# Tuning an antibody against mitochondrial zinc maintenance protein 1

The target is mitochondrial zinc maintenance protein 1 from Pucciniales: MTRSGILRHQAVKVYKQLIRLSDHYPDPSYNLAGKTRECFRSTMSRLEGIQDGTLREEELAKSISKAIFIRKEVEALIFLSRYRELKRRYGDTRHSPN

The starting binder is an antibody Fv: VH: EVQLVESGGGLVQPGGSLRLSCAASEFTISDSFMSWVRQAPGKGLEWVSVIFRTGFIRYADSVKGRFTISRDNSKNTLYLQMNSLRAEDTGVYYCARDDGPNIGYWGQGTLVTVSS VL: DIQMTQSPSSLSASVGDRVTITCQASQDISDDLNWYQQKPGKAPKLLIFDAIILQTGVPSRFSASGSGTDFTFTISSLQPEDIATYYCHQDRILSFTFGQGTRLEIK

Backbone model:
Amino acid sequence: MTRSGILRHQAVKVYKQLIRLSDHYPDPSYNLAGKTRECFRSTMSRLEGIQDGTLREEELAKSISKAIFIRKEVEALIFLSRYRELKRRYGDTRHSPN
Amino acid sequence: EVQLVESGGGLVQPGGSLRLSCAASEFTISDSFMSWVRQAPGKGLEWVSVIFRTGFIRYADSVKGRFTISRDNSKNTLYLQMNSLRAEDTGVYYCARDDGPNIGYWGQGTLVTVSS
Amino acid sequence: DIQMTQSPSSLSASVGDRVTITCQASQDISDDLNWYQQKPGKAPKLLIFDAIILQTGVPSRFSASGSGTDFTFTISSLQPEDIATYYCHQDRILSFTFGQGTRLEIK
């Protein structure tokens, strides 16, 4: 698999991860799924405009890195929301996630 | 160029305290995941703590309850308050960042020695 | 916590050799695996992130593969400047751990 093929595969993978996480996002008014689709489309459109193949790959790698960063942030927010719910129902535990 | 400069290390007795600082330049620390990673002499790397962009915080079990990560956005500086220090906390402490486009930036480290 | 088991713990090879290091996670971490190089007296340097993506500016002789629990790091043709300790690192949510490291030396 070429470097370009690897990058595109990883981009689709992190995109699908974010879409799946959106079902659990604690603020339903935020529309994480919609924002993720818009960002993915916008990024792919921008990359199509880059003629230099090396520069295009570099920009895609940066976009993947940024998307992974956002995914980890979303996962943390989902975890924090669940921890606060468990604490509210059952009180403090000695082994909290912080 | 992105730079992370750790300071505040030194010699301390068991049970003592130290506060480590990490001054960041060329980026805003609140836009990144910021971590402390330590390395005992002759040993491997050990993650200590992370603070997320949103302020969400995690600690390694070995330091939970004794160490506190924090940041001062006005000074663009990350901190690690280390209390109840033990000999096994001895090592070089690195400040590291991950903000997507600039993964894997590390400082040069500051040495903490816990010895009677 | 997710345990990362790195193999071998030390390795000696000649310039030009193909070098392979493996890392095994105690549970599925998907692609949340990074590879770092650390030279004596220096901070670690990121070589590969997201299991397979080569960091900008890193020579193409470095590569990696794997997903889930089994990961491989390869130097296709060892160079003298590659003397270092190499670490795998998982950054799955709420758990961040390193392998114990592989010390690489030139014969």

The site is mostly helical. The light chain meets the target's Arg3 to Lys13 and part of a stretch running from Glu58 to Leu80. The heavy chain covers that stretch from Ser65 onward and reaches a loop at Pro97 and Asn98.

Antibody residues are labelled heavy or light, and unlabelled residues belong to the target. Numbering is sequential along each chain. All structures and binding outcomes here are computed, and none comes from an experiment.

## 1. Light I52T

The light I52T variant is predicted to bind less well than the starting design. In CDR-L2, light Ile52 rests against Ile6 and Gln10, whereas the smaller, more polar threonine only grazes Gln10. Lost hydrophobic packing is a likely cause, though other contacts also disappear, including the salt bridge from heavy Asp98 to Lys72.

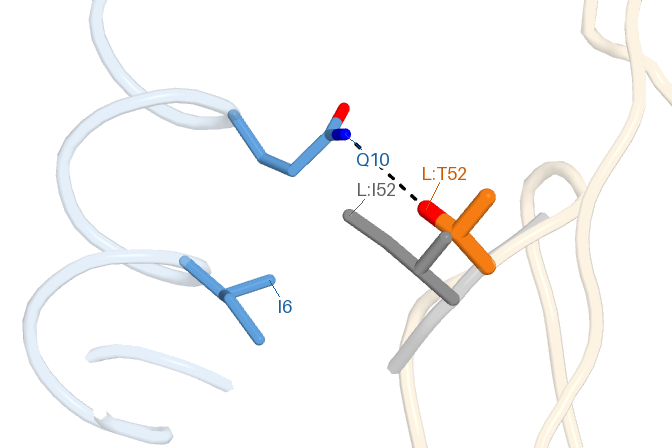
Light I52T beside Ile6 and Gln10, with the old side chain gray, the new one orange and target residues blue. These views use one predicted model apiece and draw its polar contacts as dashes; only those that persist from model to model count as bonds in the text.

## 2. Heavy T54F

In silico, the heavy T54F variant's affinity improves greatly over the running best. Heavy Thr54 in CDR-H2 touches Glu73 and hydrogen-bonds to it. Phenylalanine gives up that bond but spreads across Glu73, Ala76 and Leu77, and the heavy chain gains contacts with Pro97 and Asn98. Covering the nonpolar patch on the helix is probably worth more than the hydrogen bond. The mutation is carried forward.

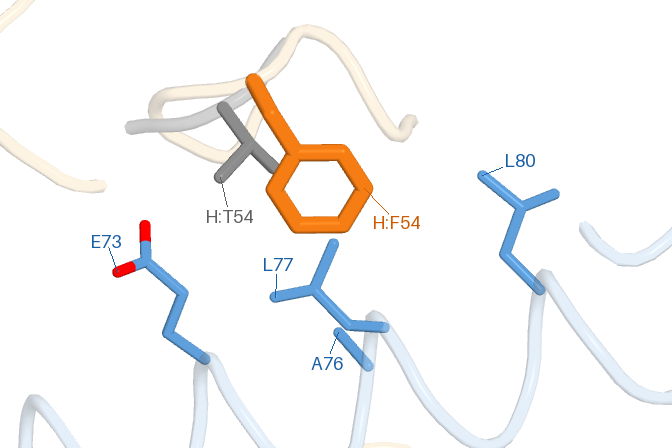
Heavy T54F with Glu73, Ala76, Leu77 and Leu80.

## 3. Heavy F52Y

With heavy F52Y, the modelled hold on the target is neither tighter nor looser. Either ring at this CDR-H2 position lies against Ala76, and the added hydroxyl finds no hydrogen-bond partner on the target. The running best keeps phenylalanine.

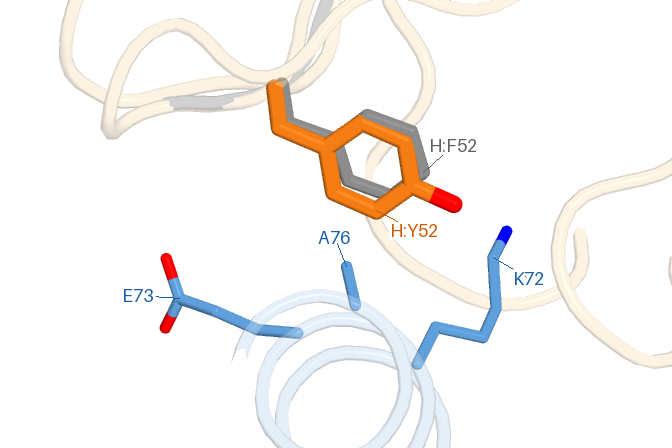
Heavy F52Y with Lys72, Glu73 and Ala76.

## 4. Heavy G100I

Predicted binding is impaired in the heavy G100I variant. Heavy Gly100 in CDR-H3 hydrogen-bonds to Ser65 through its backbone. Isoleucine replaces that bond with packing against Ser65 and Phe69, while heavy Ile57 and heavy Lys64 let go of Asn98. A branched side chain may restrict a loop shape that glycine adopts easily. Glycine stays.

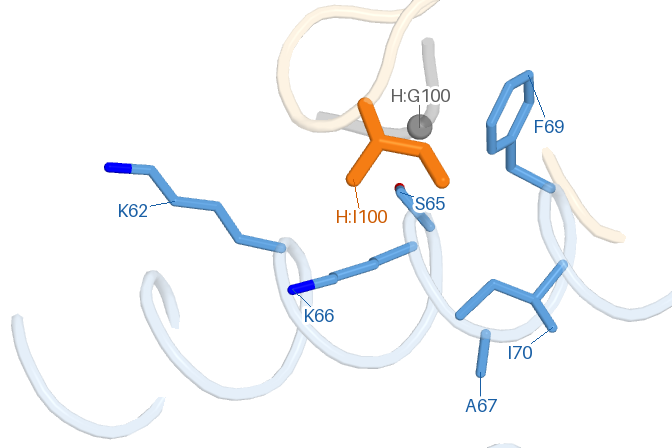
Heavy G100I with nearby target residues, including Ser65, Lys66 and Phe69.

## 5. Heavy F33T

The heavy F33T variant's computed affinity is on par with the running best. Heavy Phe33 in CDR-H1 contacts Phe69, Lys72 and Glu73, while threonine merely brushes Phe69. The contacts do not explain why losing so much packing costs so little. The mutation is not kept.

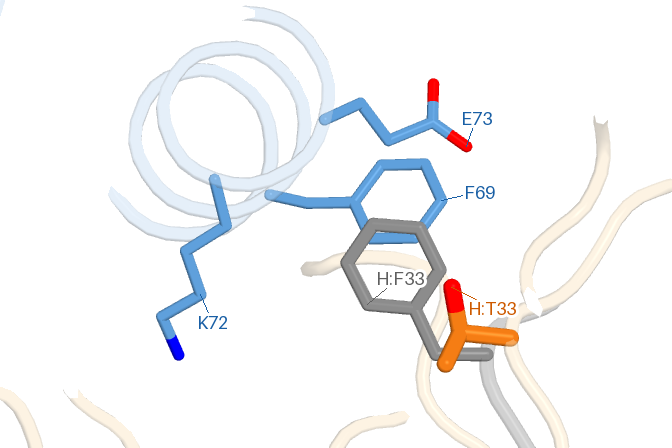
Heavy F33T with Phe69, Lys72 and Glu73.

## 6. Light F49Y

The mutation is light F49Y, and the predicted grip stays about the same. Light Phe49, a framework residue, leans on Ser65, and tyrosine hydrogen-bonds to that serine instead. The trade looks even, perhaps because the hydroxyl must shed water to form its bond. Phenylalanine remains.

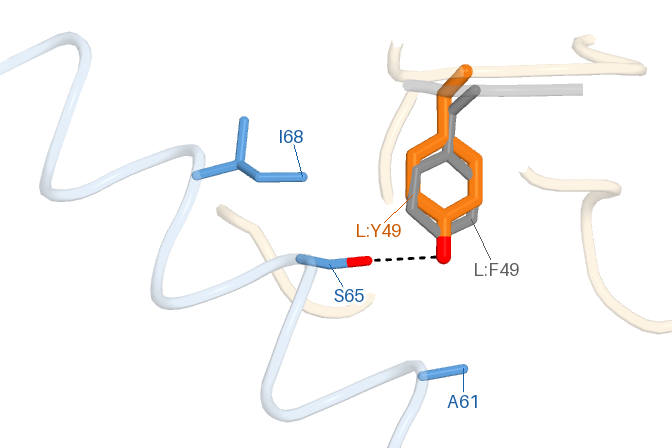
Light F49Y with Ala61, Ser65 and Ile68.

## 7. Light F49V

Modelled binding is severely impaired in the light F49V variant. Valine touches Ile68 in place of Ser65. Next door, light Asp50 swaps its hydrogen bond to Gln10 for a salt bridge with Arg71, and heavy Asp98 loses Lys72. Since tyrosine is tolerated here, an aromatic ring may be what holds the surrounding interface in position. The variant is dropped.

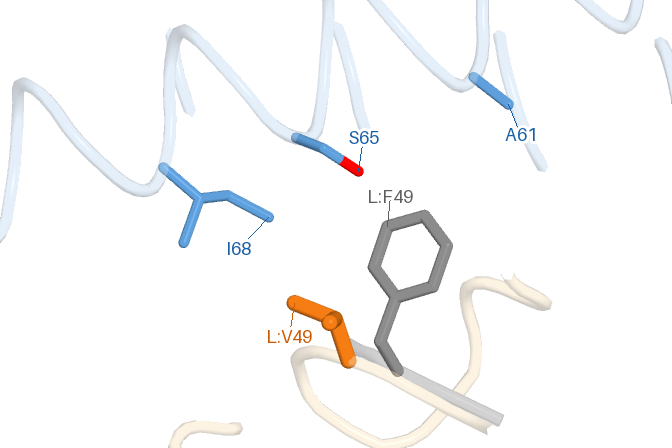
Light F49V with Ala61, Ser65 and Ile68.

## 8. Light D31T

In silico, light D31T raises affinity above the running best. Light Asp31 in CDR-L1 forms a salt bridge with Lys13 and a hydrogen bond to Gln10. Threonine loses both, but stays against Lys13 and hydrogen-bonds to it. A neutral hydroxyl may be cheaper to pull out of water than a carboxylate, and it may ease charge crowding near light Asp32 and light Asp50. The mutation joins heavy T54F in the running best.

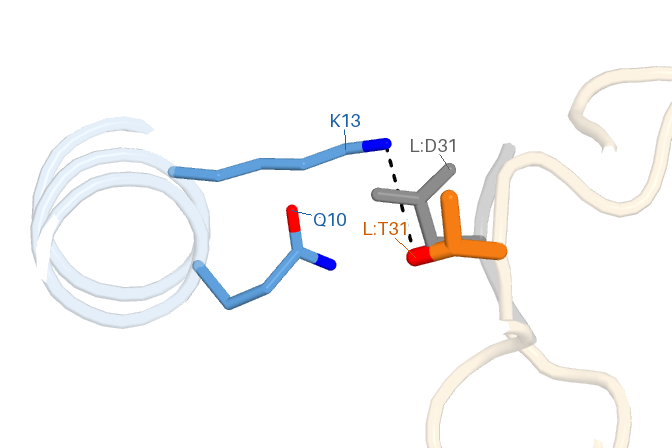
Light D31T with Gln10 and Lys13.

## 9. Light I93S

After light I93S, the expected hold is no tighter and no looser. Light Ile93 in CDR-L3 sits against Glu75, while serine makes no lasting contact with the target. That packing appears to contribute little. The running best retains isoleucine.

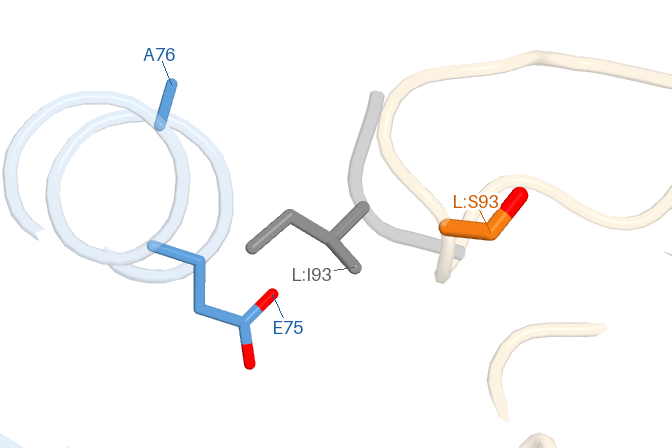
Light I93S with Glu75 and Ala76.

## 10. Light I52V

Predicted binding is essentially unchanged in the light I52V variant. Valine is a carbon smaller than isoleucine yet still reaches both Ile6 and Gln10. Threonine, which has a similar shape, loses most of that packing, so nonpolar character seems to matter more here than the extra carbon. The mutation is not adopted.

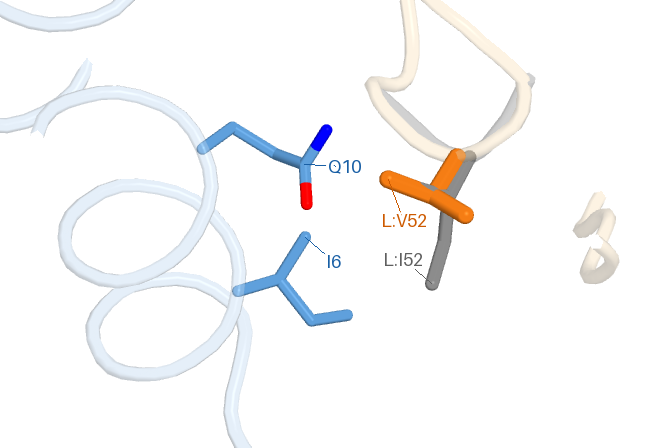
Light I52V with Ile6 and Gln10.

## 11. Heavy R53L

The heavy R53L variant's computed affinity falls far below the running best. Heavy Arg53 in CDR-H2 lies against Phe69 and forms a salt bridge with Glu73. Leucine cannot supply that charge, which may explain the drop, but the variant yields no reliable bound structure, so its contacts are unknown. Arginine stays.

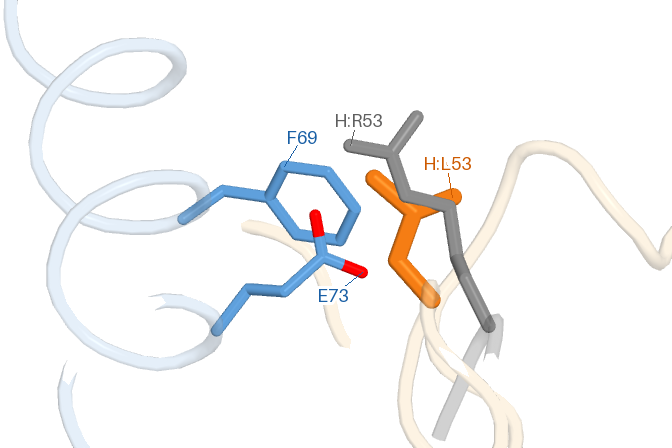
Heavy R53L laid onto the earlier design's pose, with Phe69 and Glu73.

## 12. Heavy F33Y

With heavy F33Y, the modelled hold on the target loosens. Tyrosine keeps the ring's contacts with Phe69 and Glu73 and adds a hydrogen bond to the Glu73 backbone. However, it no longer touches Lys72, which also loses its salt bridge to heavy Asp98. Because threonine is tolerated without touching Lys72, the broken salt bridge is the likelier cause. The variant is set aside.

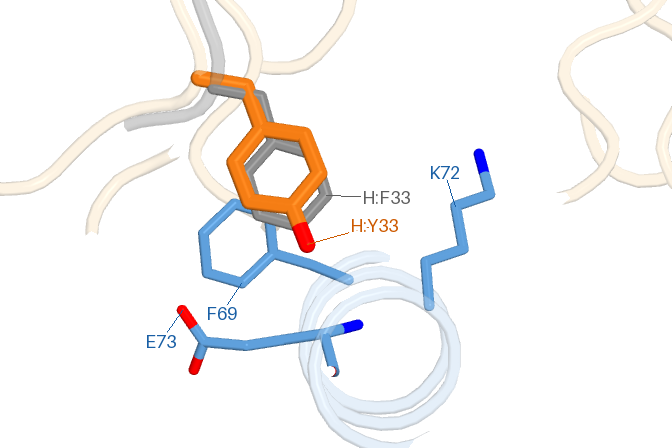
Heavy F33Y with Phe69, Lys72 and Glu73.

## 13. Light T31V

Binding is predicted to be badly impaired in the light T31V variant. Valine matches threonine's shape but cannot hydrogen-bond to Lys13, and it settles against Gln10 instead. Light Asp50 shifts its hydrogen bond from Gln10 to Ser65, and light Phe49 loses Ala61 and Ser65. A polar link to Lys13, which aspartate also offers, may keep this region aligned. Threonine is retained.

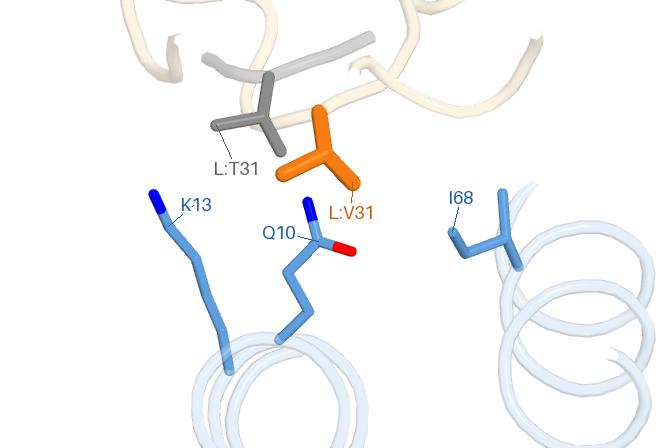
Light T31V with Gln10, Lys13 and Ile68.

## 14. Heavy G100D

In silico, the heavy G100D variant's affinity declines. In the current running best, heavy Gly100 only skims Ser65, Lys66 and Phe69. Aspartate makes just a faint contact with Ser65, and the salt bridge from heavy Asp98 to Lys72 is lost. With both a nonpolar and an acidic replacement faring worse, the loop seems to need glycine's small size or flexibility. Glycine is kept.

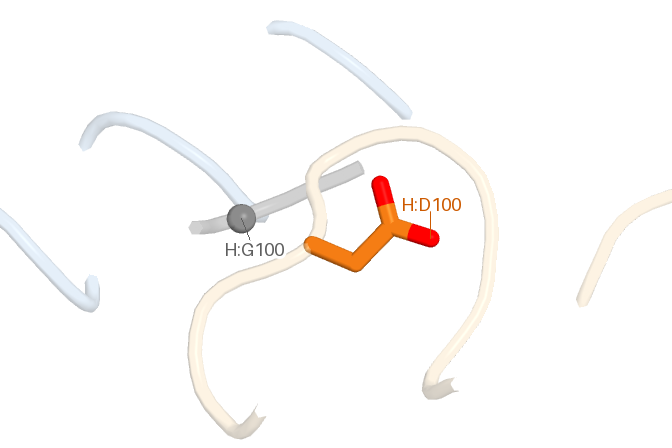
Heavy G100D, with the old binder laid onto the new pose and no target residue close enough to draw.

## 15. Light I93L

The mutation is light I93L, and the predicted grip becomes much looser. Leucine scarcely reaches Glu75, but that alone cannot explain the result, since serine gives up the same contact harmlessly. Farther away, heavy Phe56 loses Pro97, and heavy Arg58 loses both Pro97 and Asn98. Leucine's different branching may disturb how that target loop is held, though the link is uncertain. Isoleucine stays.

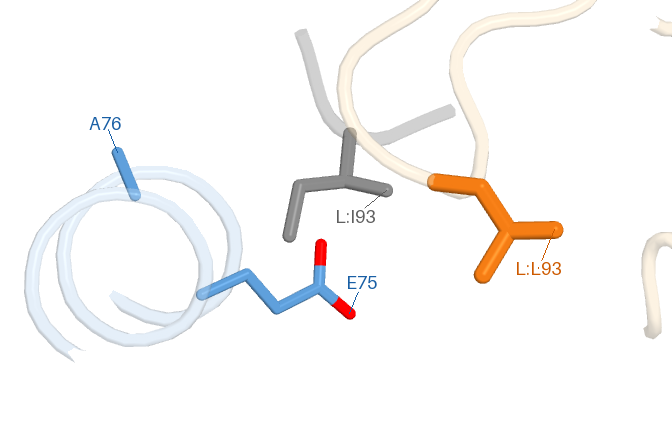
Light I93L with Glu75 and Ala76.

## 16. Heavy F52Y

Tried again, now alongside light D31T, heavy F52Y leaves predicted binding about unchanged. Tyrosine rests on Ala76 just as phenylalanine does, and added packing between light Asp91 and Lys72 brings no clear benefit. The running best stands.

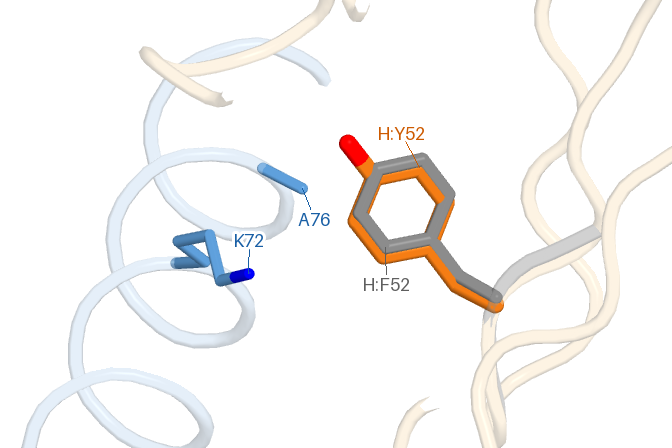
Heavy F52Y with Lys72 and Ala76.

## The final design

The overall best carries heavy T54F and light D31T. It is predicted to bind far better than the starting design, and its interface is modelled with confidence.

Final sequence: VH: EVQLVESGGGLVQPGGSLRLSCAASEFTISDSFMSWVRQAPGKGLEWVSVIFRFGFIRYADSVKGRFTISRDNSKNTLYLQMNSLRAEDTGVYYCARDDGPNIGYWGQGTLVTVSS VL: DIQMTQSPSSLSASVGDRVTITCQASQDISTDLNWYQQKPGKAPKLLIFDAIILQTGVPSRFSASGSGTDFTFTISSLQPEDIATYYCHQDRILSFTFGQGTRLEIK

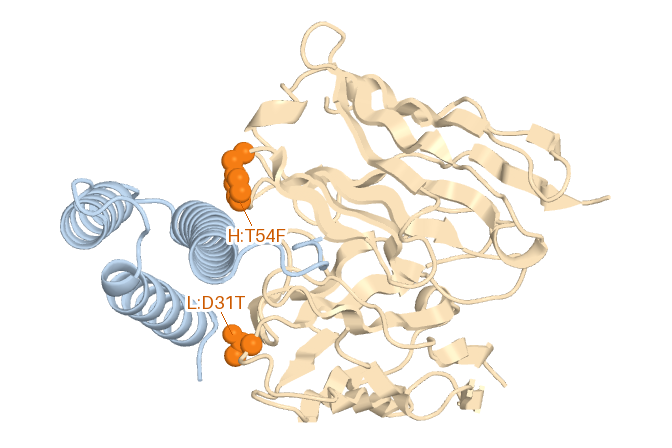
The final complex, with the target pale blue, the binder pale orange and the side chains changed by heavy T54F and light D31T as orange spheres.

## What this target wants from a binder

The predictions favor aromatic cover for the nonpolar patch at Ala76, Leu77, Phe79 and Leu80. Heavy Phe54 brings the largest gain, flanked by heavy Phe56 and either phenylalanine or tyrosine at heavy 52. They also favor matched charges nearby, pairing heavy Arg53 with Glu73 and heavy Asp98 with Lys72. The latter bridge vanishes in several poorer variants, although no mutation tests it directly.

On the light chain, the preferred side chains are a small, neutral hydrogen-bond partner for Lys13 at light 31, an aromatic ring at light 49, and isoleucine or valine against Ile6 at light 52.

The predictions argue against replacing heavy Gly100 with isoleucine or aspartate, heavy Arg53 with leucine, or light Ile52 with threonine, and against valine at light 31 or 49. Conservative-looking swaps also deserve care: heavy 33 and light 93 accept small polar residues, yet tyrosine at the former and leucine at the latter weaken predicted binding.